The binder covered a surface of a BMC domain-containing protein from Clostridium that was made up of a helix, the edge of a β-sheet and the adjoining loops. It was an 89-residue minibinder that met this surface with two helices and a pair of strands. All structures and effects described here were computed from models of the interface, and none was measured.

Target sequence: MNKSIGIIETLGYTAALIAADMMLKMAYVDIVKIETIGSGLVSTIIEGDIESVKVALEVGAEAARSSGELIGIHSIAKPLLDLKHEVL

Starting binder sequence: MDKEDVERILELLNKMLKIIKSQLEKAEKEEEEEEEDEEYEPEINMEFPTSDGGKFTIKIVMKNKDLEYQLESFKEEIEELEEKLEELQ

The predicted pose of the binder on its target:
Amino acid sequence: MNKSIGIIETLGYTAALIAADMMLKMAYVDIVKIETIGSGLVSTIIEGDIESVKVALEVGAEAARSSGELIGIHSIAKPLLDLKHEVL
Amino acid sequence: MDKEDVERILELLNKMLKIIKSQLEKAEKEEEEEEEDEEYEPEINMEFPTSDGGKFTIKIVMKNKDLEYQLESFKEEIEELEEKLEELQ
């Protein structure tokens, strides 16, 4: 079953880790990875059903904003099989 | 962010800092390969304890061309958190 993907981008790891902690606590999602994407930008990737991802991104963004600098959030509902097969 | 959050993050960032320093020393000692296109981007798996008593594994990818910038960035984050920890006491 394909899962939806959420992405939250922050400056630094502090905001990313706090966001990840809040998202795991408040929504039924999994953390796929946390990675540096350059120049101090950190990308946190989550997966779950679309409703869980939406809830997670909202609570994660608030946590990130209160703990550091939030750059942005994105969601992708049930990616195409080709993308999910090759991307994750 | 409460005191326990700061302590958990500080512990993780300090571990990441040690790893970055080790990789920088390794890169400086390897030949003069200024391009590290053939070297893997190091991937580090670490556990982060969550506030509810659980944990999750973090895959951290560090690109060699950004290691010095990442070192300075981690130092800044650690300093900010140490100041915040003092305020929370």

The target's helix presented Tyr13, Thr14, Leu17, Ile18 and Asp21, while its strand edge ran from Ile31 to Thr36. Each step made substitutions in the binder and was compared with the reference, the best design up to that point.

Consider first Ile60Tyr + Tyr69Pro + Glu77Asp, which was predicted to worsen binding greatly. The binder's Ile60 had rested against target Tyr13 and its Tyr69 against target Ser39, while its Glu77 had hydrogen-bonded to the backbone of target Tyr13 and Thr14. Aspartate may have been too short to reach, and proline can disrupt a helix, but the variant had no reliable placement on the target from which to judge.

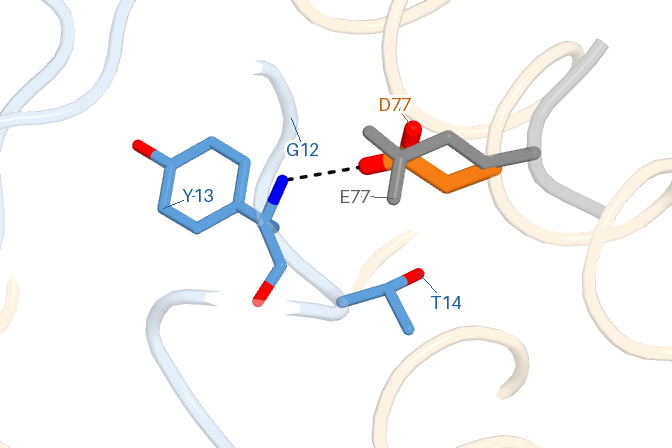
Glu77Asp beside target Gly12, Tyr13 and Thr14, with the old side chain gray, the new one orange and the target's residues blue. In every panel, a dashed line is a polar contact in that particular model; the text counts only contacts that most of the models share.

Following Met1Glu + Ile9Arg, the complex showed severely impaired predicted binding. Both original side chains had lain against target Thr14 and Ile18, and binder Ile9 also reached target Leu17. Charged groups are costly to bury on such a greasy patch, which may be why no convincing complex emerged.

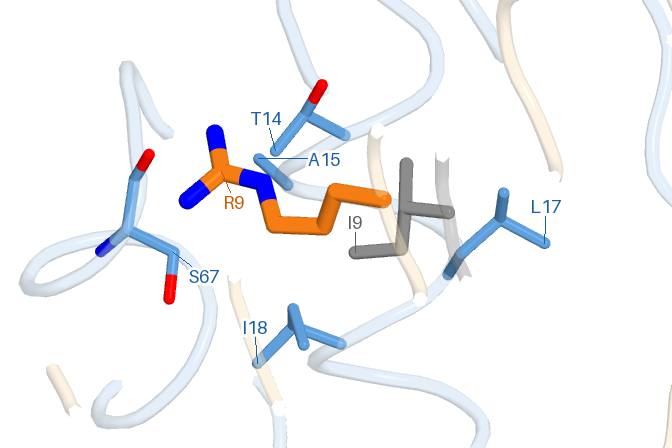
Ile9Arg, laid onto the earlier design's pose, with target Thr14, Leu17 and Ile18.

For Met16Val + Glu77Gln + Leu81Tyr, the prediction was strongly unfavorable, and the binding mode became uncertain. Binder Met16 had contacted target Tyr13, and binder Leu81 had only grazed target Thr14. Glutamine kept the length of Glu77 but not its charge, which suits the exposed backbone NH groups at the start of a helix. That loss was a plausible cause, though not an isolated one.

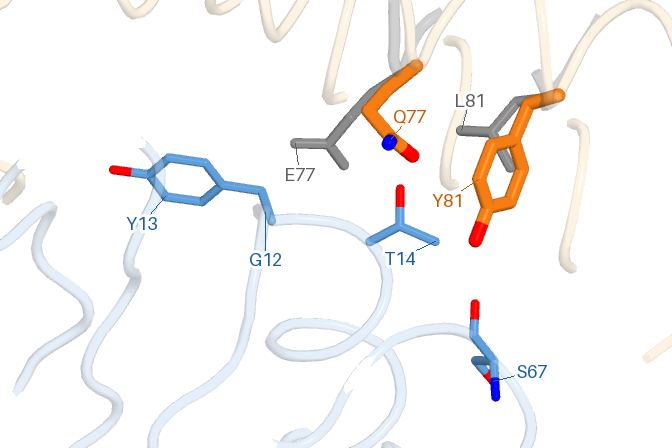
Glu77Gln + Leu81Tyr, laid onto the earlier design's pose, near target Gly12, Tyr13 and Thr14.

Next came Asp5Phe + Met16Ala + Lys59Pro, which was expected to weaken binding sharply. In the reference, these binder positions touched target Ile18, Tyr13 and Lys33, respectively. Phenylalanine removed a negative charge near target Asp21 but added bulk, alanine shortened a hydrophobic side chain, and proline constrained a strand. With no dependable model of the complex, their effects could not be separated.

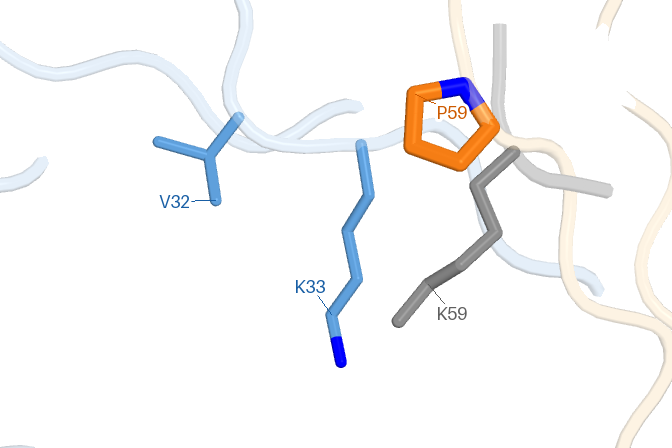
Lys59Pro beside target Val32 and Lys33.

After Met1Leu + Tyr69His + Glu77His, modelled binding was much poorer, and the binder's position could not be settled. The first two substitutions were fairly conservative changes to side chains facing target Thr14, Ile18 and Ser39. Histidine at binder position 77 had neither the shape nor the charge of glutamate, a likely handicap in bonding to the start of the target's helix.

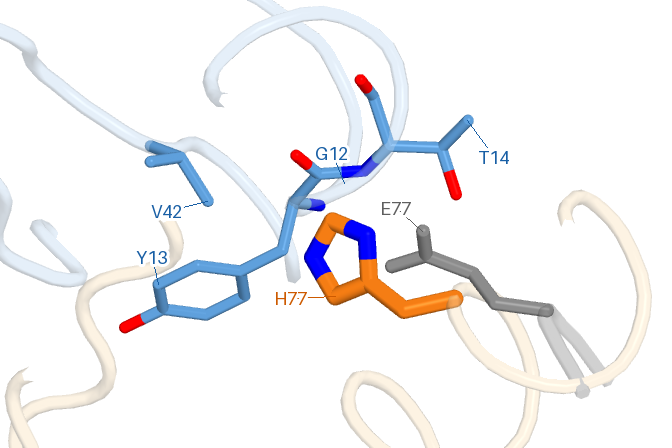
Glu77His, laid onto the earlier design's pose, with target Gly12, Tyr13 and Thr14.

Pro42Val + Ile60Leu + Gln70Thr was computed to be strongly favorable. Binder Ile60 had reached only target Tyr13, whereas leucine, which branches farther from the backbone, also reached target Ile34, bridging helix and strand. The binder's Thr70 merely brushed the target's Thr36, where glutamine had made fuller contact. Its Val42 made no lasting contact, although valine suits a strand better than proline does.

Elsewhere, binder Val61 gained target Lys33 and binder Asp66 gained target Gly38, while binder Met16 left target Tyr13 and binder Glu41 came near the like-charged target Glu35. A closer fit along the strand edge seemed the likely benefit, though no single substitution could claim it. All three were carried forward in the new reference.

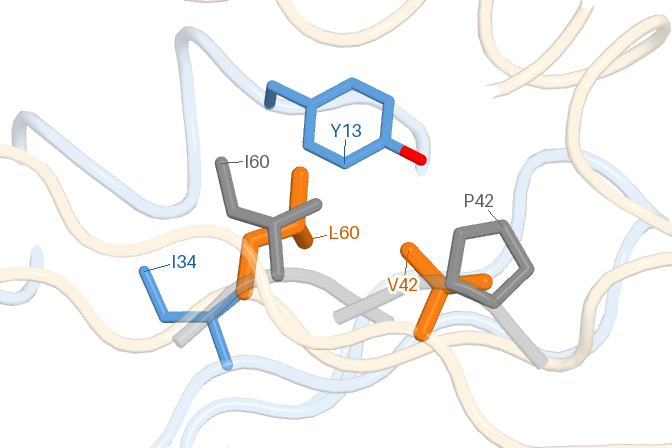
Ile60Leu + Pro42Val, with target Tyr13 and Ile34.

Consider then Arg8Tyr + Ile9Asp + Leu60Trp, which lowered predicted binding steeply and left no trustworthy complex. Tyrosine could not reproduce the salt bridge from binder Arg8 to target Asp21, and aspartate put a charge where isoleucine had covered target Leu17 and Ile18. Tryptophan may also have been too large for the space between target Tyr13 and Ile34.

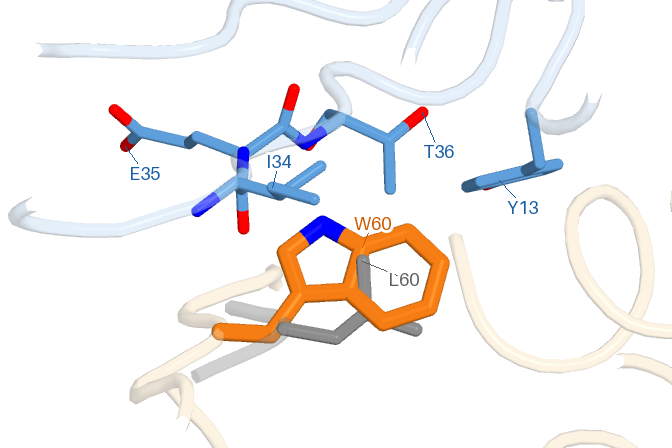
Leu60Trp, laid onto the earlier design's pose, among target Tyr13, Ile34, Glu35 and Thr36.

With Met46Leu + Lys59Pro, the complex showed weaker predicted binding. Neither residue at binder position 46 steadily touched the target. Binder Pro59 kept the contact with target Lys33, added target Val32 and retained the backbone hydrogen bond to target Ile34, presumably through its carbonyl. These contacts did not explain the decline, although proline may have strained the strand.

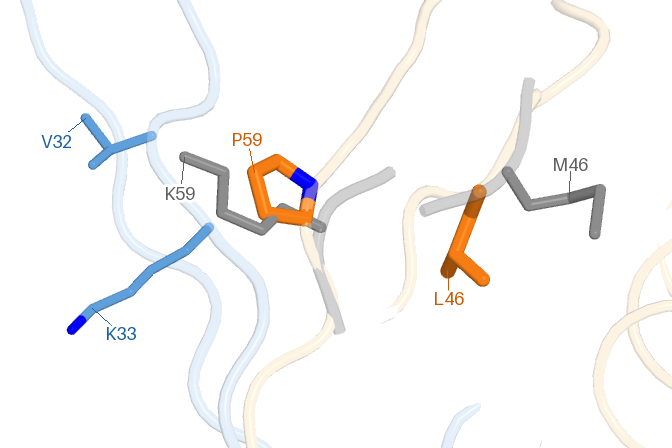
Lys59Pro + Met46Leu, with target Val32 and Lys33.

The prediction for Leu60Ile + Val61Pro + Thr70Leu was very unfavorable. Binder Val61 had formed backbone hydrogen bonds with target Ile34 and Thr36, pairing the two proteins strand to strand. Proline, which has no backbone NH, lost both and leaned on target Glu35 instead. Binder Ile60 gave up target Ile34, and the contact of binder Leu70 with target Thr36 evidently did not compensate.

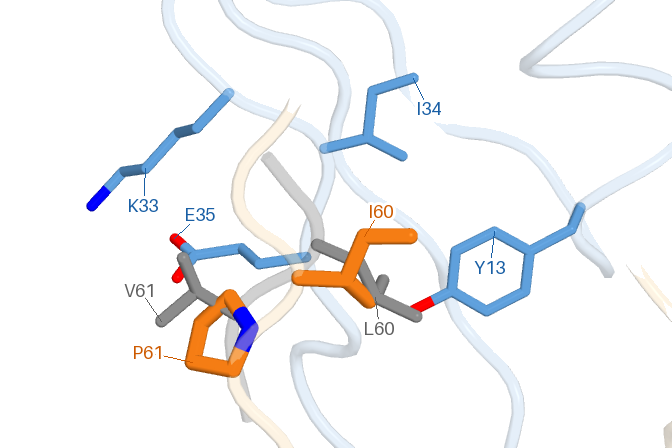
Val61Pro + Leu60Ile beside target Tyr13, Lys33, Ile34 and Glu35.

Asp5Leu + Met46Leu was likewise expected to worsen binding greatly. Binder Leu5 kept the contact with target Ile18 and removed the like-charge pairing with target Asp21, but now pressed a nonpolar group against that carboxylate, possibly shielding it from water. Binder Met1 also slipped off target Thr14. Binder Leu46 again stayed clear of the target, though it could have shared the blame.

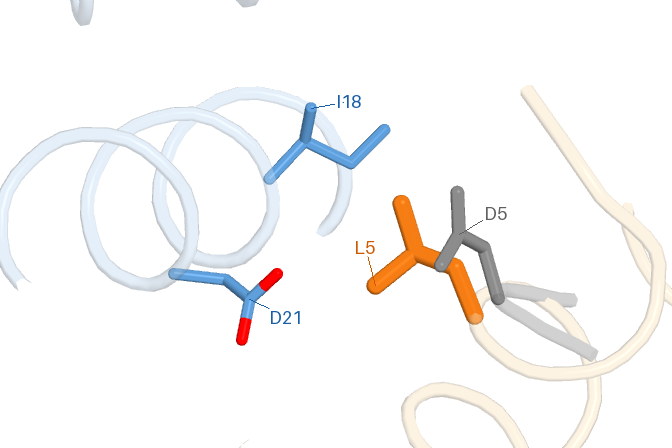
Asp5Leu beside target Ile18 and Asp21.

Following Ser51His + Val61Asn, computed binding fell a long way. Binder Ser51 had held target Asp21 with hydrogen bonds that included one through the backbone. Histidine lost that one, while keeping another and touching target Lys25. Binder Asn61 lost the strand pairing and only skimmed target Glu35 and Thr36, perhaps because asparagine favors a β-strand less than valine does.

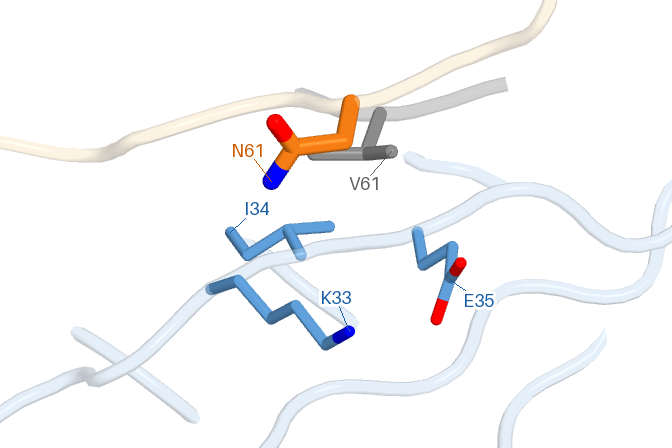
Val61Asn beside target Lys33, Ile34 and Glu35.

Ile9Ala + Leu13Arg was strongly unfavorable in the model, which found no convincing way to seat the binder. Alanine removed most of the side chain that had covered target Thr14, Leu17 and Ile18. Arginine brought a long, charged group to binder position 13, where leucine had lightly touched the same helix. Either could have spoiled this hydrophobic contact.

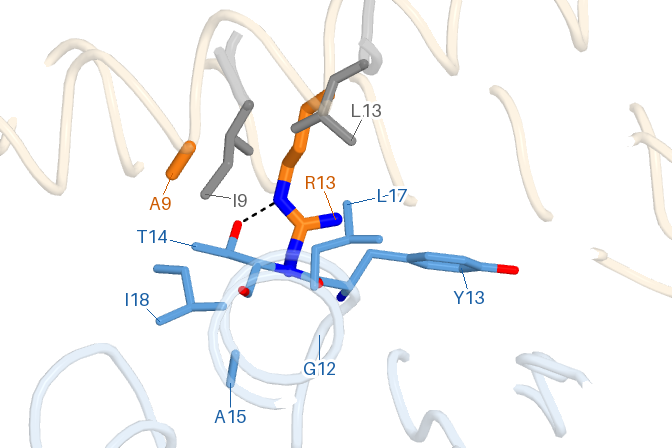
Leu13Arg + Ile9Ala facing target Tyr13, Thr14, Leu17 and Ile18.

Take Met1Tyr + Ile58His, which was predicted to worsen binding. Binder Tyr1 kept target Ile18 and Ser67 but lost target Thr14. Binder His58 exchanged isoleucine's contact with target Leu17 for one with target Ile34 and a hydrogen bond to target Tyr13, which also drew in binder Leu12, Leu13 and Met16. The added contacts brought no net benefit, perhaps because the rings fitted poorly.

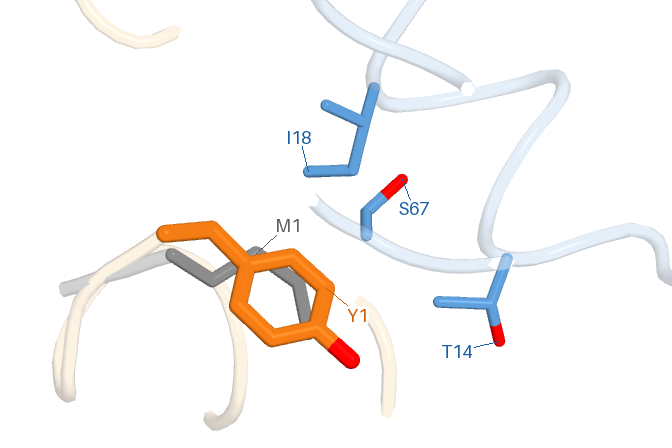
Met1Tyr beside target Thr14, Ile18 and Ser67.

After Leu12Ile + Glu41Asp + Tyr69Pro, the modelled complex showed impaired binding. Binder Ile12 still met target Leu17, and the shorter binder Asp41 withdrew from target Glu35, which should have eased repulsion. However, binder Tyr69 had covered target Gly38 and Ser39, whereas proline scarcely reached Gly38. Losing that cover, or disturbing the binder's helix, probably outweighed the relief.

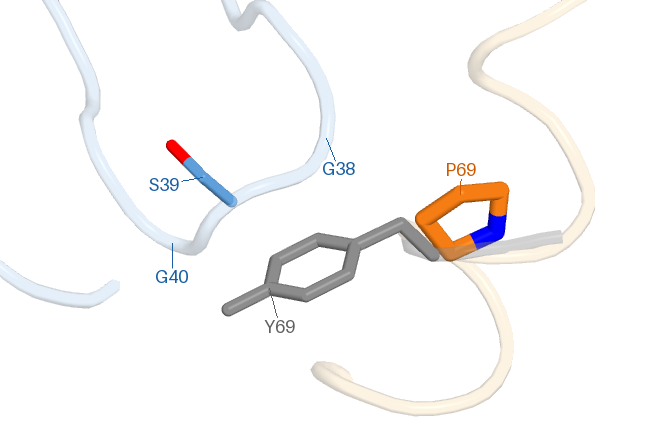
Tyr69Pro beside target Gly38, Ser39 and Gly40.

Asp5Asn + Ile58Thr was predicted to be favorable. Binder Thr58 gave up target Leu17 but nestled against target Ile31 and Ile34 and hydrogen-bonded to the backbone of target Ile31, Val32 and Lys33. Threonine keeps isoleucine's strand-friendly branching and adds a hydroxyl, a good match for an exposed strand edge. Binder Asn5 made no steady contact, giving up target Ile18 but ending the like-charge pairing with target Asp21. Both changes could have helped, and both passed into the new reference.

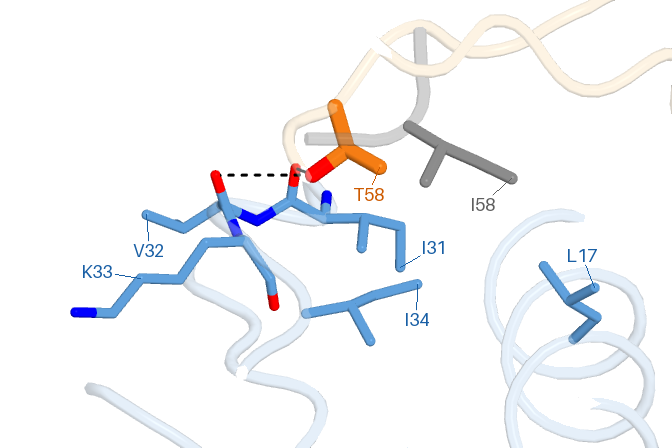
Ile58Thr with target Leu17 and the Ile31 to Ile34 segment.

Consider Gln23Glu + Thr58Ile, which was expected to weaken binding greatly. Restoring isoleucine at binder position 58 removed the hydrogen bonds to the target's backbone and the contact with target Ile31, leaving only target Ile34. Binder Phe56 also lost target Ala20. Since binder position 23 had no steady contact in either form, the result pointed to the threonine hydroxyl, though an indirect effect of the added charge remained possible.

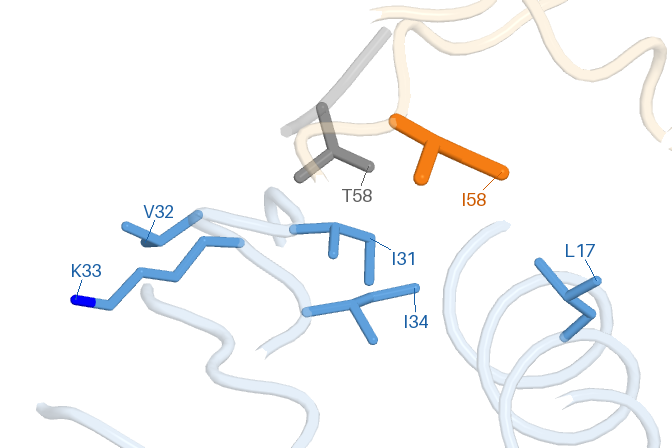
Thr58Ile with target Leu17 and the Ile31 to Ile34 segment.

Following Phe56Lys + Lys63Met, predicted binding declined. Binder Phe56 had sat among target Ala20, Leu24 and Ile31. Lysine kept only Leu24 of these and formed a salt bridge with target Asp30, while binder Ser51 lost hydrogen bonds to target Asp21 and Lys25. Binder position 63 stayed out of contact. An exposed ion pair was apparently a poor exchange for a ring in a hydrophobic hollow.

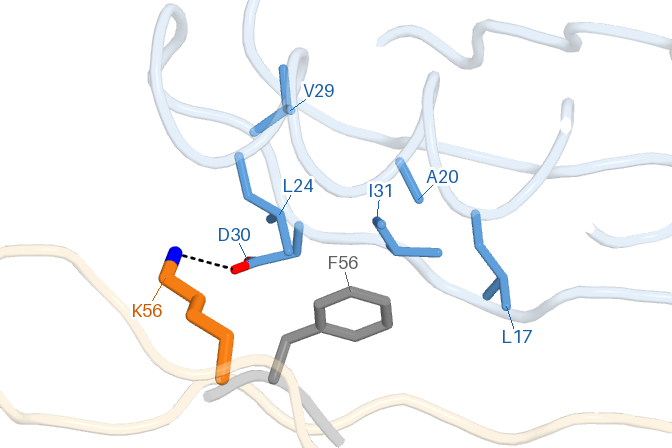
Phe56Lys among target Ala20, Leu24, Asp30 and Ile31.

For Asn5Leu + Glu30Val, the computed effect was strongly unfavorable. Binder position 30 had no steady contact before or after, but binder Leu5 moved against target Asp21, which asparagine had left alone. Binder Met1 lost target Thr14, and binder Ser51 lost its hydrogen bond to target Lys25, suggesting that leucine unsettled its surroundings.

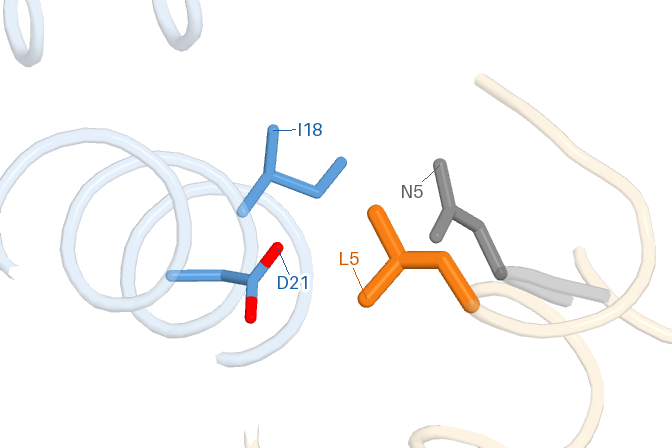
Asn5Leu beside target Ile18 and Asp21.

Asn5Leu + Ile19Lys was also predicted to worsen binding greatly. Binder Leu5 touched target Ile18 and Asp21, and the same Met1 and Ser51 contacts disappeared, along with that between binder Phe48 and target Leu17. Binder position 19 stayed away from the target, although lysine there could have disturbed the fold. Leucine at position 5 had now fared badly with three different partners, making it the likeliest common cause.

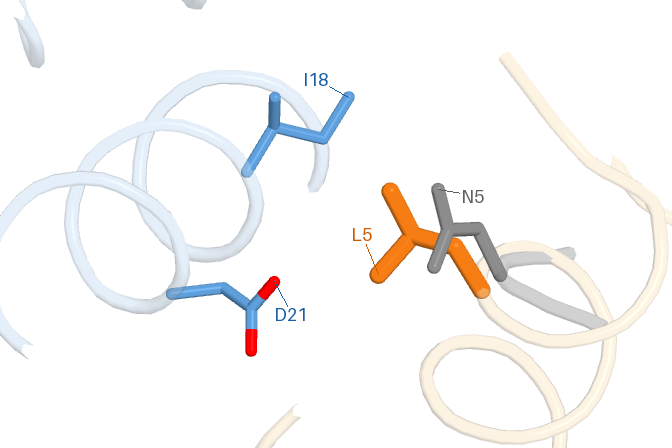
Asn5Leu, from the variant that also carried Ile19Lys, with target Ile18 and Asp21.

The best design overall was therefore the starting binder with Asp5Asn + Pro42Val + Ile58Thr + Ile60Leu + Gln70Thr. Its interface was modelled with confidence, and its predicted binding was far better than at the start.

Final binder sequence: MDKENVERILELLNKMLKIIKSQLEKAEKEEEEEEEDEEYEVEINMEFPTSDGGKFTTKLVMKNKDLEYTLESFKEEIEELEEKLEELQ

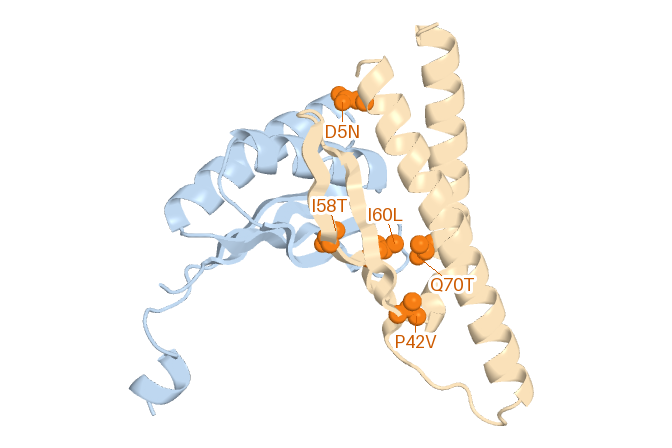
The whole final complex, with the target pale blue, the binder pale orange and the side chains that differ from the start as orange spheres.

Along the target's strand edge, the predictions favored a binder strand that kept its backbone pairing with Ile34 and Thr36. That meant valine at binder position 61, threonine at 58 to bond with the backbone of target Ile31 to Lys33, and leucine at 60 to span target Tyr13 and Ile34. On the target's helix, they favored hydrophobic cover of Thr14, Leu17 and Ile18 by binder Met1, Ile9 and Leu12, with binder Phe56 against target Ala20, Leu24 and Ile31. The preferred polar partners were binder Glu77 at the start of that helix and binder Arg8 and Ser51 at target Asp21, with a neutral, polar asparagine nearby at binder position 5. Binder Tyr69 covered the target's Gly38 and Ser39.

Because substitutions were always made in groups, the things to avoid were inferred from recurring patterns. The predictions disfavored designs with a charged or tiny residue at binder position 9, a large hydrophobic residue at 5, an aromatic ring at 60, proline at 59, 61 or 69, or any of the tested replacements for Glu77.